The surface this binder covers is made mostly of loops, with a little strand and helix alongside, and it mixes tyrosines and aliphatic side chains with acidic groups. It belongs to a UbiD family decarboxylase, and our sequence may be just one domain of that protein.

Here is the target: MTAPDGYQPIPYDAKGLRGLPARIVGELPLEYDLPEDIKDVVIADDEPNIYSELAVYIPGHPDRQSAVSYDALEVQGWHQPG

And here is the starting design, a helical minibinder of 70 residues: MRLYERFREPFAEEGFSDDELEEMIRLIRAALNGTATGEDHREMARLYRRMKKRARRIFRELVAAVAAAQ

The two are predicted to dock like this:
Amino acid sequence: MTAPDGYQPIPYDAKGLRGLPARIVGELPLEYDLPEDIKDVVIADDEPNIYSELAVYIPGHPDRQSAVSYDALEVQGWHQPG
Amino acid sequence: MRLYERFREPFAEEGFSDDELEEMIRLIRAALNGTATGEDHREMARLYRRMKKRARRIFRELVAAVAAAQ
Repeated sequence: MTAPDGYQPIPYDAKGLRGLPARIVGELPLEYDLPEDIKDVVIADDEPNIYSELAVYIPGHPDRQSAVSYDALEVQGWHQPG
Repeated sequence: MRLYERFREPFAEEGFSDDELEEMIRLIRAALNGTATGEDHREMARLYRRMKKRARRIFRELVAAVAAAQ
């Protein structure tokens, strides 16, 4: 179980992020494909890619995704598996 | 040096300095070798955020070239 009251930073080595709610708290990349004013997202991947990004989508719309640097997100309800 | 010479001008056109290209190469090597630190991952993220589509294509080529040279 993760912290009961909220969002926490994501370490790069995080696992098991897929499907968790998150918020954008940091800088967006120049190539961002979702509305920039929507800060509440869902994490689409279990771990960051080689570019240190996580894919995200707007809740209810998993077919429209973009990627955000992992250090620009805080995740809710997460703790490291294992 | 061959990677640096090949990629210097394309990245300069995209607004990245020679020092930033050297850092890109170091970061890619650290990521591929599994030796990247948390600060390395944050620096990768900072550089990647600044890349428009053309820079991202060139960066993919750089990643492939570094991997092939290992």

Every structure and binding outcome we discuss is computed rather than measured. In each trial, a script makes one or more swaps in the best binder so far, which we call the parent sequence.

We begin with R42I+R60D. Binder Arg42, in helix 3, rests against target Asp71, while Arg60, in helix 4, grazes target Tyr51. The pair is predicted to impair binding severely. Asp60 hydrogen-bonds to that tyrosine, but Ile42 only skims target Tyr70 and Asp71. Removing positive charge near an acidic surface may be the cost, though we cannot separate the swaps.

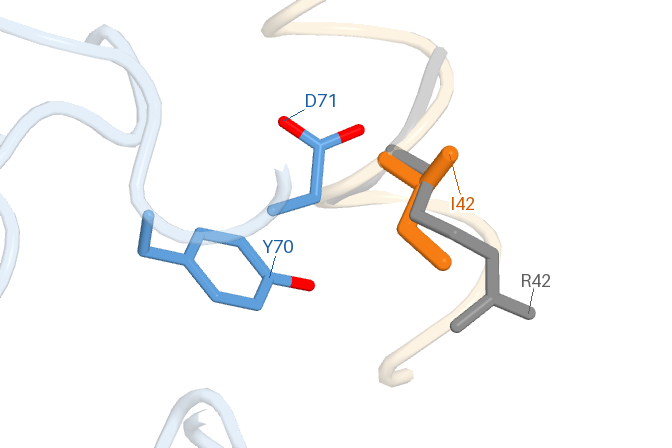
R42I beside target Tyr70 and Asp71, with the old side chain in gray, the new one in orange and target residues in blue. Throughout, dashed lines are the polar contacts of just the one model drawn; the text follows the consensus of the predictions, so the two can differ.

Next is R49H, in helix 3. Binder Arg49 lies against target Glu27, Pro29 and Ser69, forms salt bridges with Glu27 and Asp71, and hydrogen-bonds to Ser69, while its backbone pairs with that of target Leu30. The variant is predicted to bind far worse, and it has no reliable placement on the target. Histidine, shorter and mostly uncharged, probably cannot span those acids.

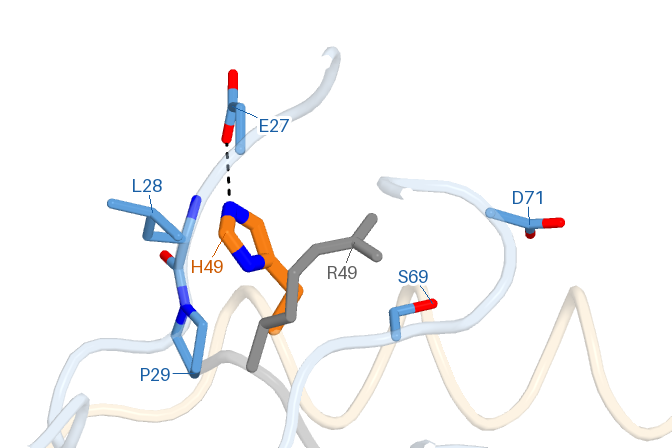
R49H among target Glu27, Leu28, Pro29, Ser69 and Asp71.

Now consider F59M, in helix 4, where the binder's phenylalanine sits against target Tyr51. This swap is predicted to improve binding, and it enters the parent sequence. Met59 keeps the contact, while binder Leu32 now meets target Ile50 and binder Val63 meets target Tyr51. A flexible chain in place of a rigid ring may let these hydrophobic neighbors settle closer.

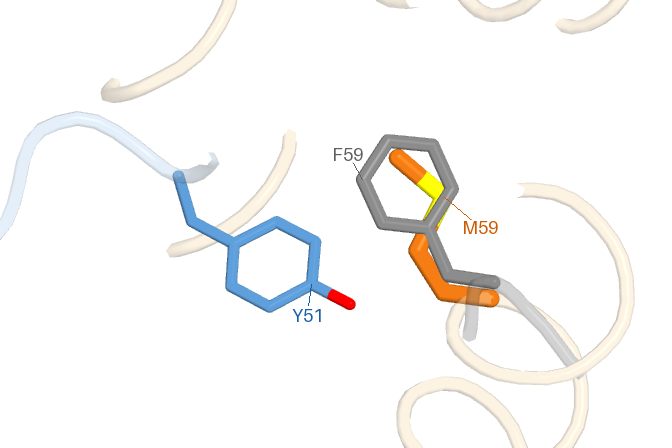
F59M next to target Tyr51.

With H41R we return to helix 3. Binder His41 touches target Tyr12 and Tyr70 and has a backbone hydrogen bond to target Ser52. The swap is disfavored by the calculation and set aside. Arg41 keeps the Ser52 bond, contacts target Tyr12 and Pro48, bonds to the Tyr12 backbone and forms a salt bridge with target Glu47. But it leaves Tyr70, and binder Arg49 loses target Glu27 and Pro29. Those losses may outweigh the gains, which include new helix 4 contacts with target Leu30 and Ile50.

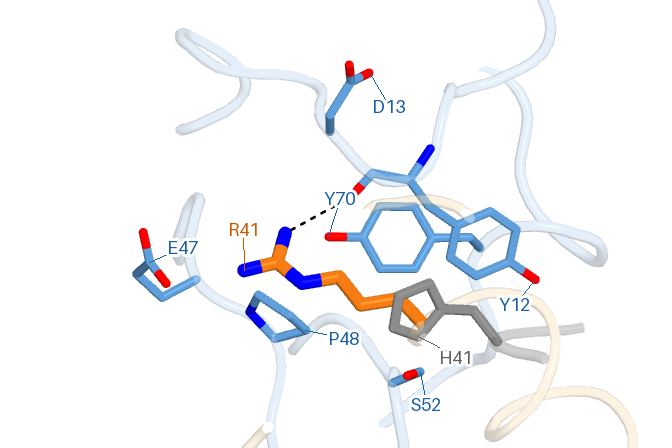
H41R with target Tyr12, Glu47, Pro48, Ser52 and Tyr70.

The next trial is I28T+Y48R. Binder Ile28, in helix 2, has no lasting contact with the target, and Tyr48, in helix 3, leans on target Tyr51 and Glu53. Together the swaps are predicted to strengthen binding, and both are carried forward. Thr28 still stays off the interface, while Arg48 keeps the old partners and adds a salt bridge to Glu53. That charge pair is a tempting explanation, but this trial cannot assign the credit.

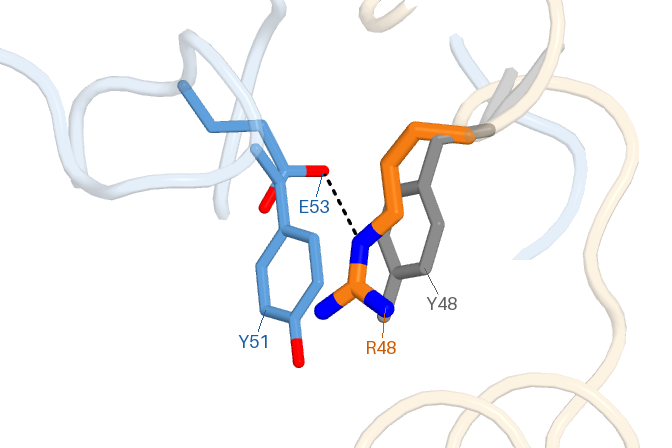
Y48R facing target Tyr51 and Glu53.

Then comes R42F+R60K. In the current parent sequence, Arg42 only brushes target Tyr70 and Asp71, as Arg60 does target Tyr51. The combination is predicted to be very harmful, and no dependable bound arrangement emerges. Lysine preserves charge, so suspicion leans toward the bulky, neutral phenylalanine, but such faint contacts do not explain so large a loss.

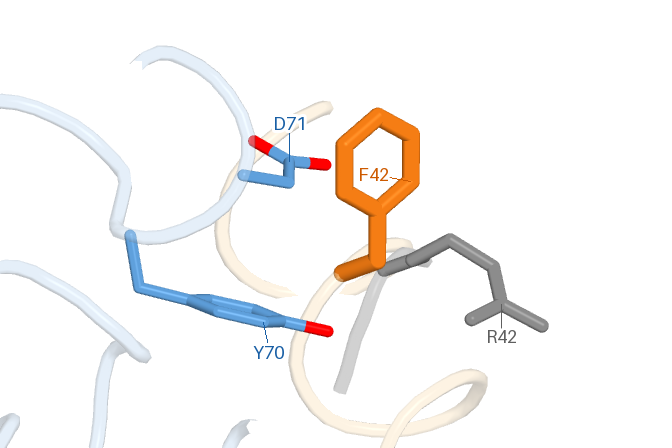
R42F near target Tyr70 and Asp71, with the variant overlaid on the earlier design's pose.

H41R now returns, in a binder carrying Thr28 and Arg48. Here His41 lies against target Tyr12 and Tyr70 and hydrogen-bonds to target Ser52. The swap is favored by the calculation and joins the parent sequence. Arg41 holds on to those residues and adds hydrogen bonds to the target backbone at Pro48, Asn49 and Ile50, while binder Val63 picks up target Ile50.

Arginine's guanidinium group is well suited to donating hydrogen bonds to a loop's exposed carbonyls, and this time binder Arg49 keeps its partners. The same swap has given opposite outcomes, so the intervening changes apparently alter how this side chain can sit.

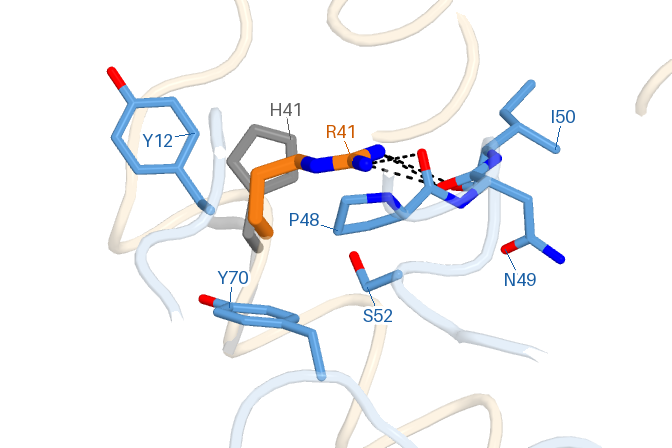
H41R with target Tyr12, Pro48, Asn49, Ile50, Ser52 and Tyr70.

Further along the binder we have K52N+R56K. Lys52, in a loop, touches target Leu30, and Arg56, in helix 4, touches target Glu31 and forms a salt bridge with target Glu53. Predicted binding is essentially unchanged, and the parent sequence stands. Asn52 only grazes Leu30 and Glu31, and Lys56 keeps Glu31 but drops the bridge. A new salt bridge from binder Lys53 to target Glu31 may compensate, or the lost contacts may matter little.

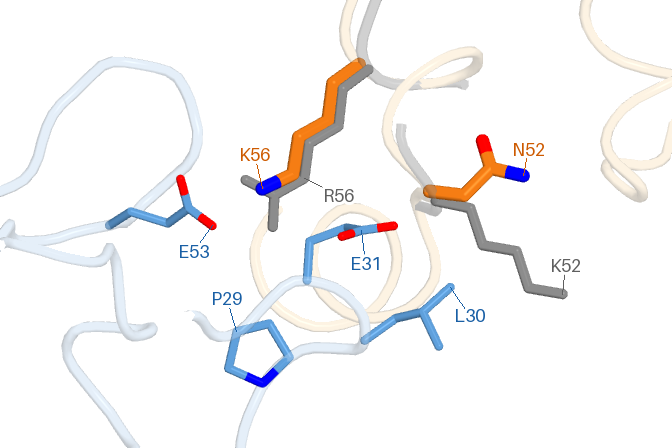
K52N+R56K alongside target Pro29, Leu30, Glu31 and Glu53.

What about R49H+K53M? Binder Arg49 links target Glu27, Asp71 and Ser69, and binder Lys53 rests on target Glu31 with a backbone hydrogen bond. This variant is predicted to bind much worse. His49 retains target Glu27 and Pro29 as neighbors and the backbone bond to Leu30, but loses the salt bridges and the Ser69 bond. Met53 touches Glu31 without hydrogen bonding. Given its earlier showing alone, histidine could well account for the loss.

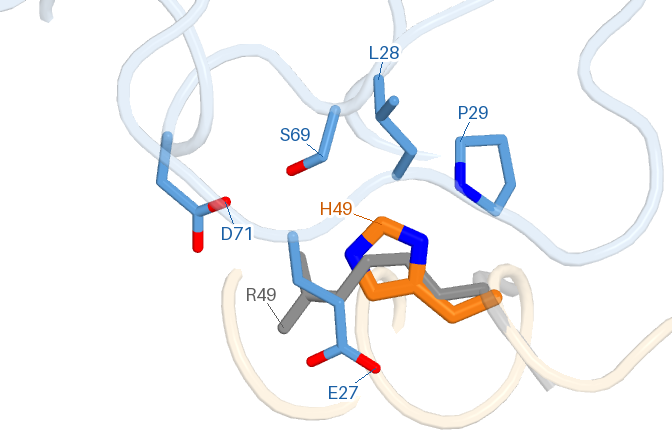
R49H with target Glu27, Leu28, Pro29, Ser69 and Asp71.

In A31L+M44W, the binder residues replaced are Ala31 in helix 2, which contacts target Ile50, and Met44 in helix 3, which contacts target Tyr51. The pair is strongly disfavored by the calculation, which finds no convincing way to seat the binder. Both swaps add bulk, so crowding of a snug hydrophobic patch is plausible, and either could be responsible.

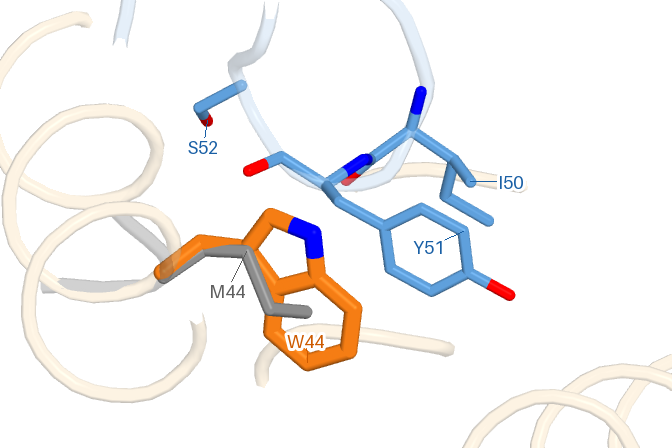
M44W by target Ile50, Tyr51 and Ser52, with the variant superimposed on the earlier design's pose.

R48Y+R49Y changes adjacent binder arginines, the first paired with target Glu53 and the second with target Glu27 and Asp71. It is predicted to weaken binding greatly. Tyr48 lies against target Tyr51 and Glu53. Tyr49 contacts target Glu27, Leu28, Pro29 and Ser69 and hydrogen-bonds to the backbone of Glu27 and Leu28. The salt bridges are gone, however, and binder Arg41 loses target Pro48 and Tyr70. The new contacts seem a poor exchange for charge pairing.

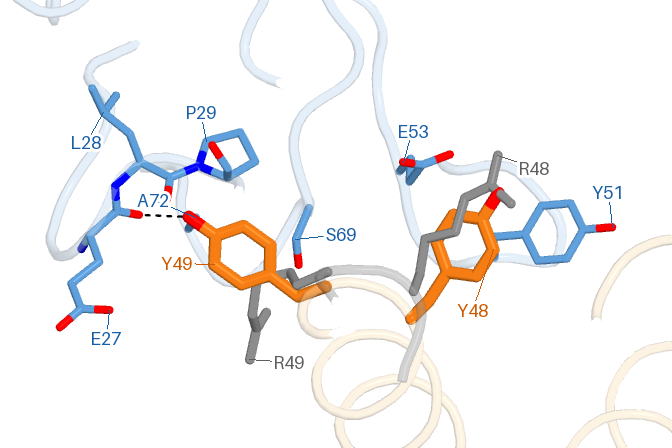
R48Y+R49Y with target Glu27, Leu28, Pro29, Tyr51, Glu53 and Ser69.

Next, R41E reverses the charge of the binder residue that touches target Tyr12 and Tyr70 and bonds to the target backbone from Pro48 to Ile50. The swap is predicted to be highly harmful, and the binder's position becomes uncertain. Glutamate cannot donate those hydrogen bonds, and it would likely be repelled by the carbonyl oxygens.

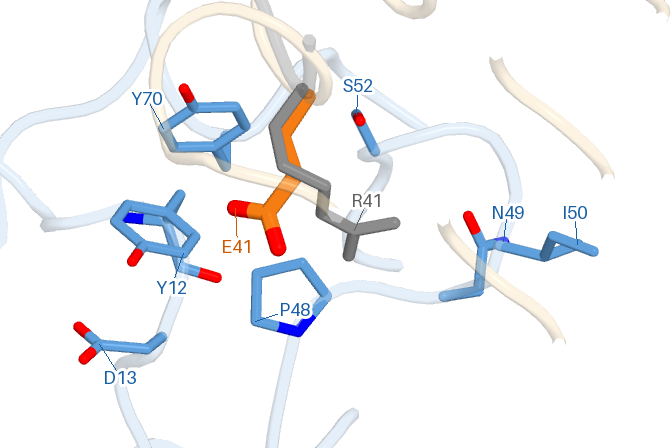
R41E overlaid on the earlier design's pose, amid target Tyr12, Pro48, Asn49, Ile50, Ser52 and Tyr70.

Staying in helix 3, we come to G38P+R42E. Binder Gly38 lightly touches target Tyr12 and Tyr70, and binder Arg42 skims target Tyr70 and Asp71. The swaps are predicted to impair binding sharply. Pro38 makes no persistent contact, Glu42 just brushes Tyr70, and binder Arg41 loses its bonds to target Pro48 and Asn49. Proline may distort the helix, or glutamate may be repelled by target Asp71. Every trial replacing Arg42 so far has fared badly, but always with another swap present.

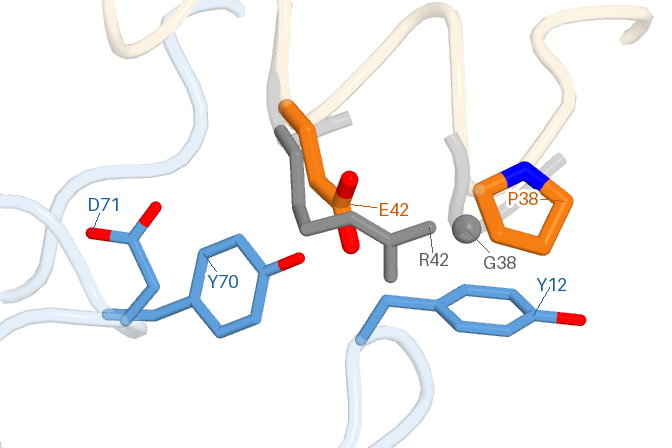
G38P+R42E near target Tyr12, Tyr70 and Asp71.

Now we see R48Y alone. Binder Arg48 sits against target Tyr51 and has its salt bridge to target Glu53. The swap is predicted to be harmless, with no gain, so arginine stays. Tyr48 touches the same residues without the bridge, which suggests that the charge pair is dispensable here. That points to position 49 as the main problem in R48Y+R49Y. It also leaves open whether Thr28 contributed to the gain from I28T+Y48R.

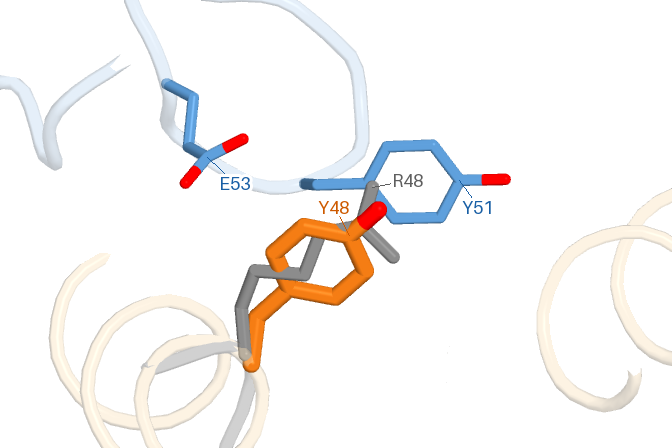
R48Y against target Tyr51 and Glu53.

R56K also gets a trial by itself, at the binder arginine that touches target Glu31 and pairs with target Glu53. The variant is predicted to bind about as well as the parent sequence and is not adopted. Lys56 keeps Glu31 but loses the salt bridge, and binder Lys53 loses its backbone bond to Glu31. These interactions may be worth little because water competes for the same groups.

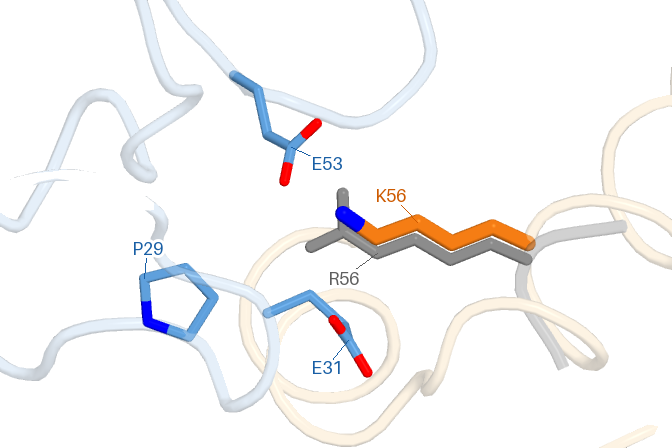
R56K beside target Pro29, Glu31 and Glu53.

With R50M we change a helix 3 arginine that makes glancing contact with target Leu30. The calculation is indifferent to the swap, and we keep the parent sequence. Met50 grazes the leucine in the same way, so this position probably contributes little to the interface.

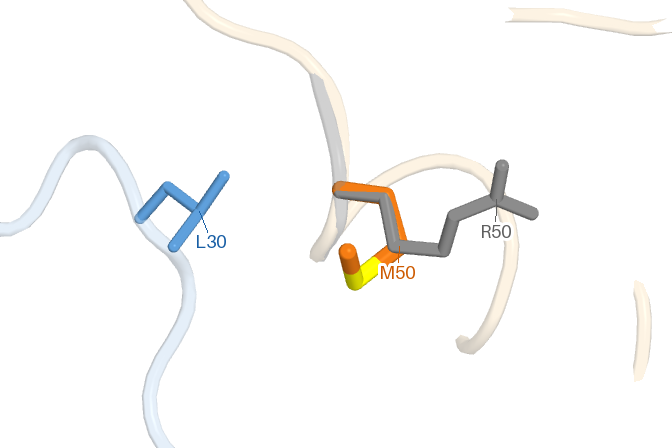
R50M near target Leu30.

Its neighbor changes in R49M. Binder Arg49, recall, lies along target Glu27 and Pro29, pairs with Glu27 and Asp71, and hydrogen-bonds to Ser69. The swap is predicted to weaken binding, though less drastically than the other replacements here. Met49 contacts target Glu27, Pro29 and Ser69 and keeps the backbone bond to Leu30, but the polar side-chain interactions vanish. Binder Arg41 also loses target Tyr70, and binder Val63 loses target Ile50. Methionine seems to mimic arginine's long stem while lacking its charged tip.

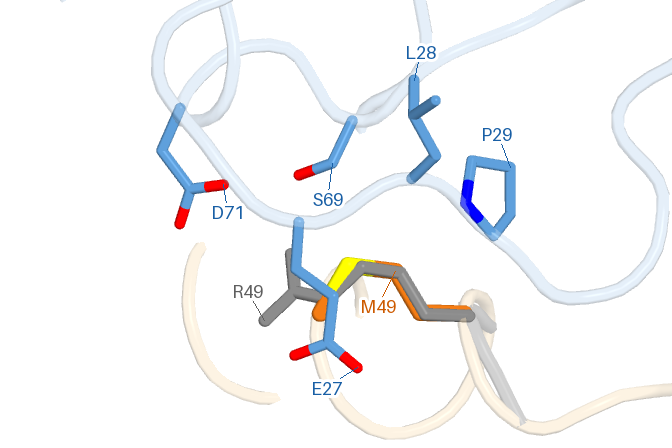
R49M among target Glu27, Leu28, Pro29, Ser69 and Asp71.

Then there is R48L, at the binder position that meets target Tyr51 and Glu53. This variant is predicted to bind far worse, and it yields no trustworthy complex. Lost charge alone is an unlikely cause, since tyrosine is tolerated. Arginine and tyrosine both offer reach, a flat face and a polar end, and short, branched leucine may be unable to cover a ring and a carboxylate together.

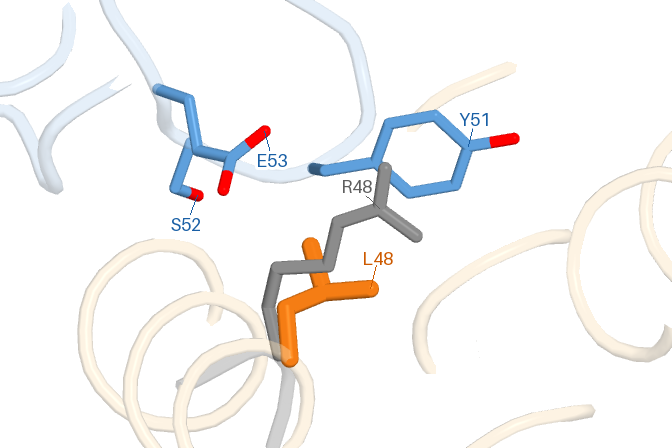
R48L with target Tyr51, Ser52 and Glu53, the variant placed on the earlier design's pose.

In helix 4 we have R56K+R60E. Binder Arg56 contacts target Glu31 and bridges to target Glu53, while binder Arg60 scarcely reaches target Tyr51. The pair is predicted to be neutral, and neither swap is kept. Glu60 now lies against Tyr51 and hydrogen-bonds to it, while Lys56 loses the bridge and binder Lys53 lets go of target Glu31. Since R56K alone changes little, position 60 appears to accept an acid, hinting that R42I was the costly half of R42I+R60D.

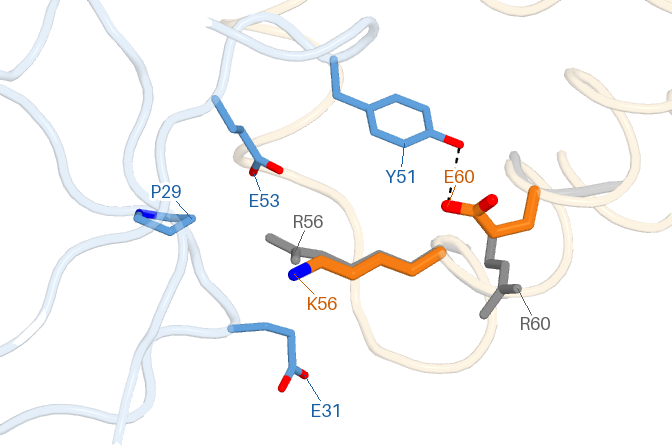
R56K+R60E with target Pro29, Glu31, Tyr51 and Glu53.

The best design overall therefore carries I28T+H41R+Y48R+F59M, and it is predicted to bind far better than the starting design, with a confidently modelled interface.

Here is its sequence: MRLYERFREPFAEEGFSDDELEEMIRLTRAALNGTATGEDRREMARLRRRMKKRARRIMRELVAAVAAAQ

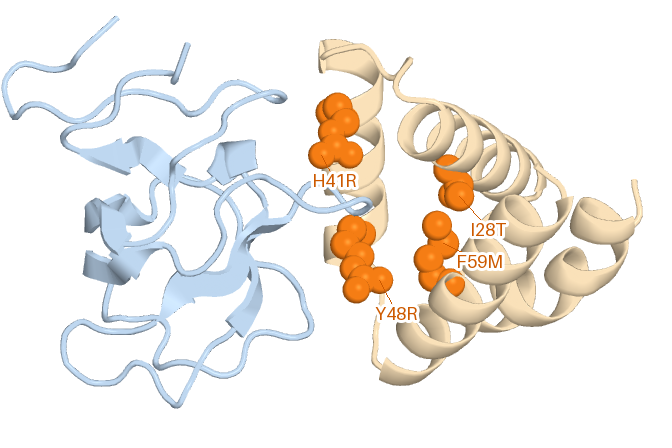
The whole final complex, with the target in pale blue, the binder in pale orange and side chains that differ from the start as orange spheres.

So what does this target want from a binder? The predictions favor arginine at binder position 49, reaching target Glu27, Asp71 and Ser69, and arginine at 41, bonding to the target backbone from Pro48 to Ile50, although that advantage appears only once Thr28 and Arg48 are in place. At binder position 48 they favor a long side chain with a flat, polar end, either arginine or tyrosine. Around target Ile50 and Tyr51 they favor a close hydrophobic fit, supplied by binder Ala31, Leu32, Met44, Met59 and Val63, with methionine preferred over phenylalanine at 59.

The predictions leave some freedom at binder positions 50, 52, 56 and 60. They argue against replacing Arg49, putting an acid at 41 or a leucine at 48, and enlarging 31 and 44 together. Less directly, because the evidence comes from paired swaps, they also favor keeping arginine at 42 and keeping proline out of position 38.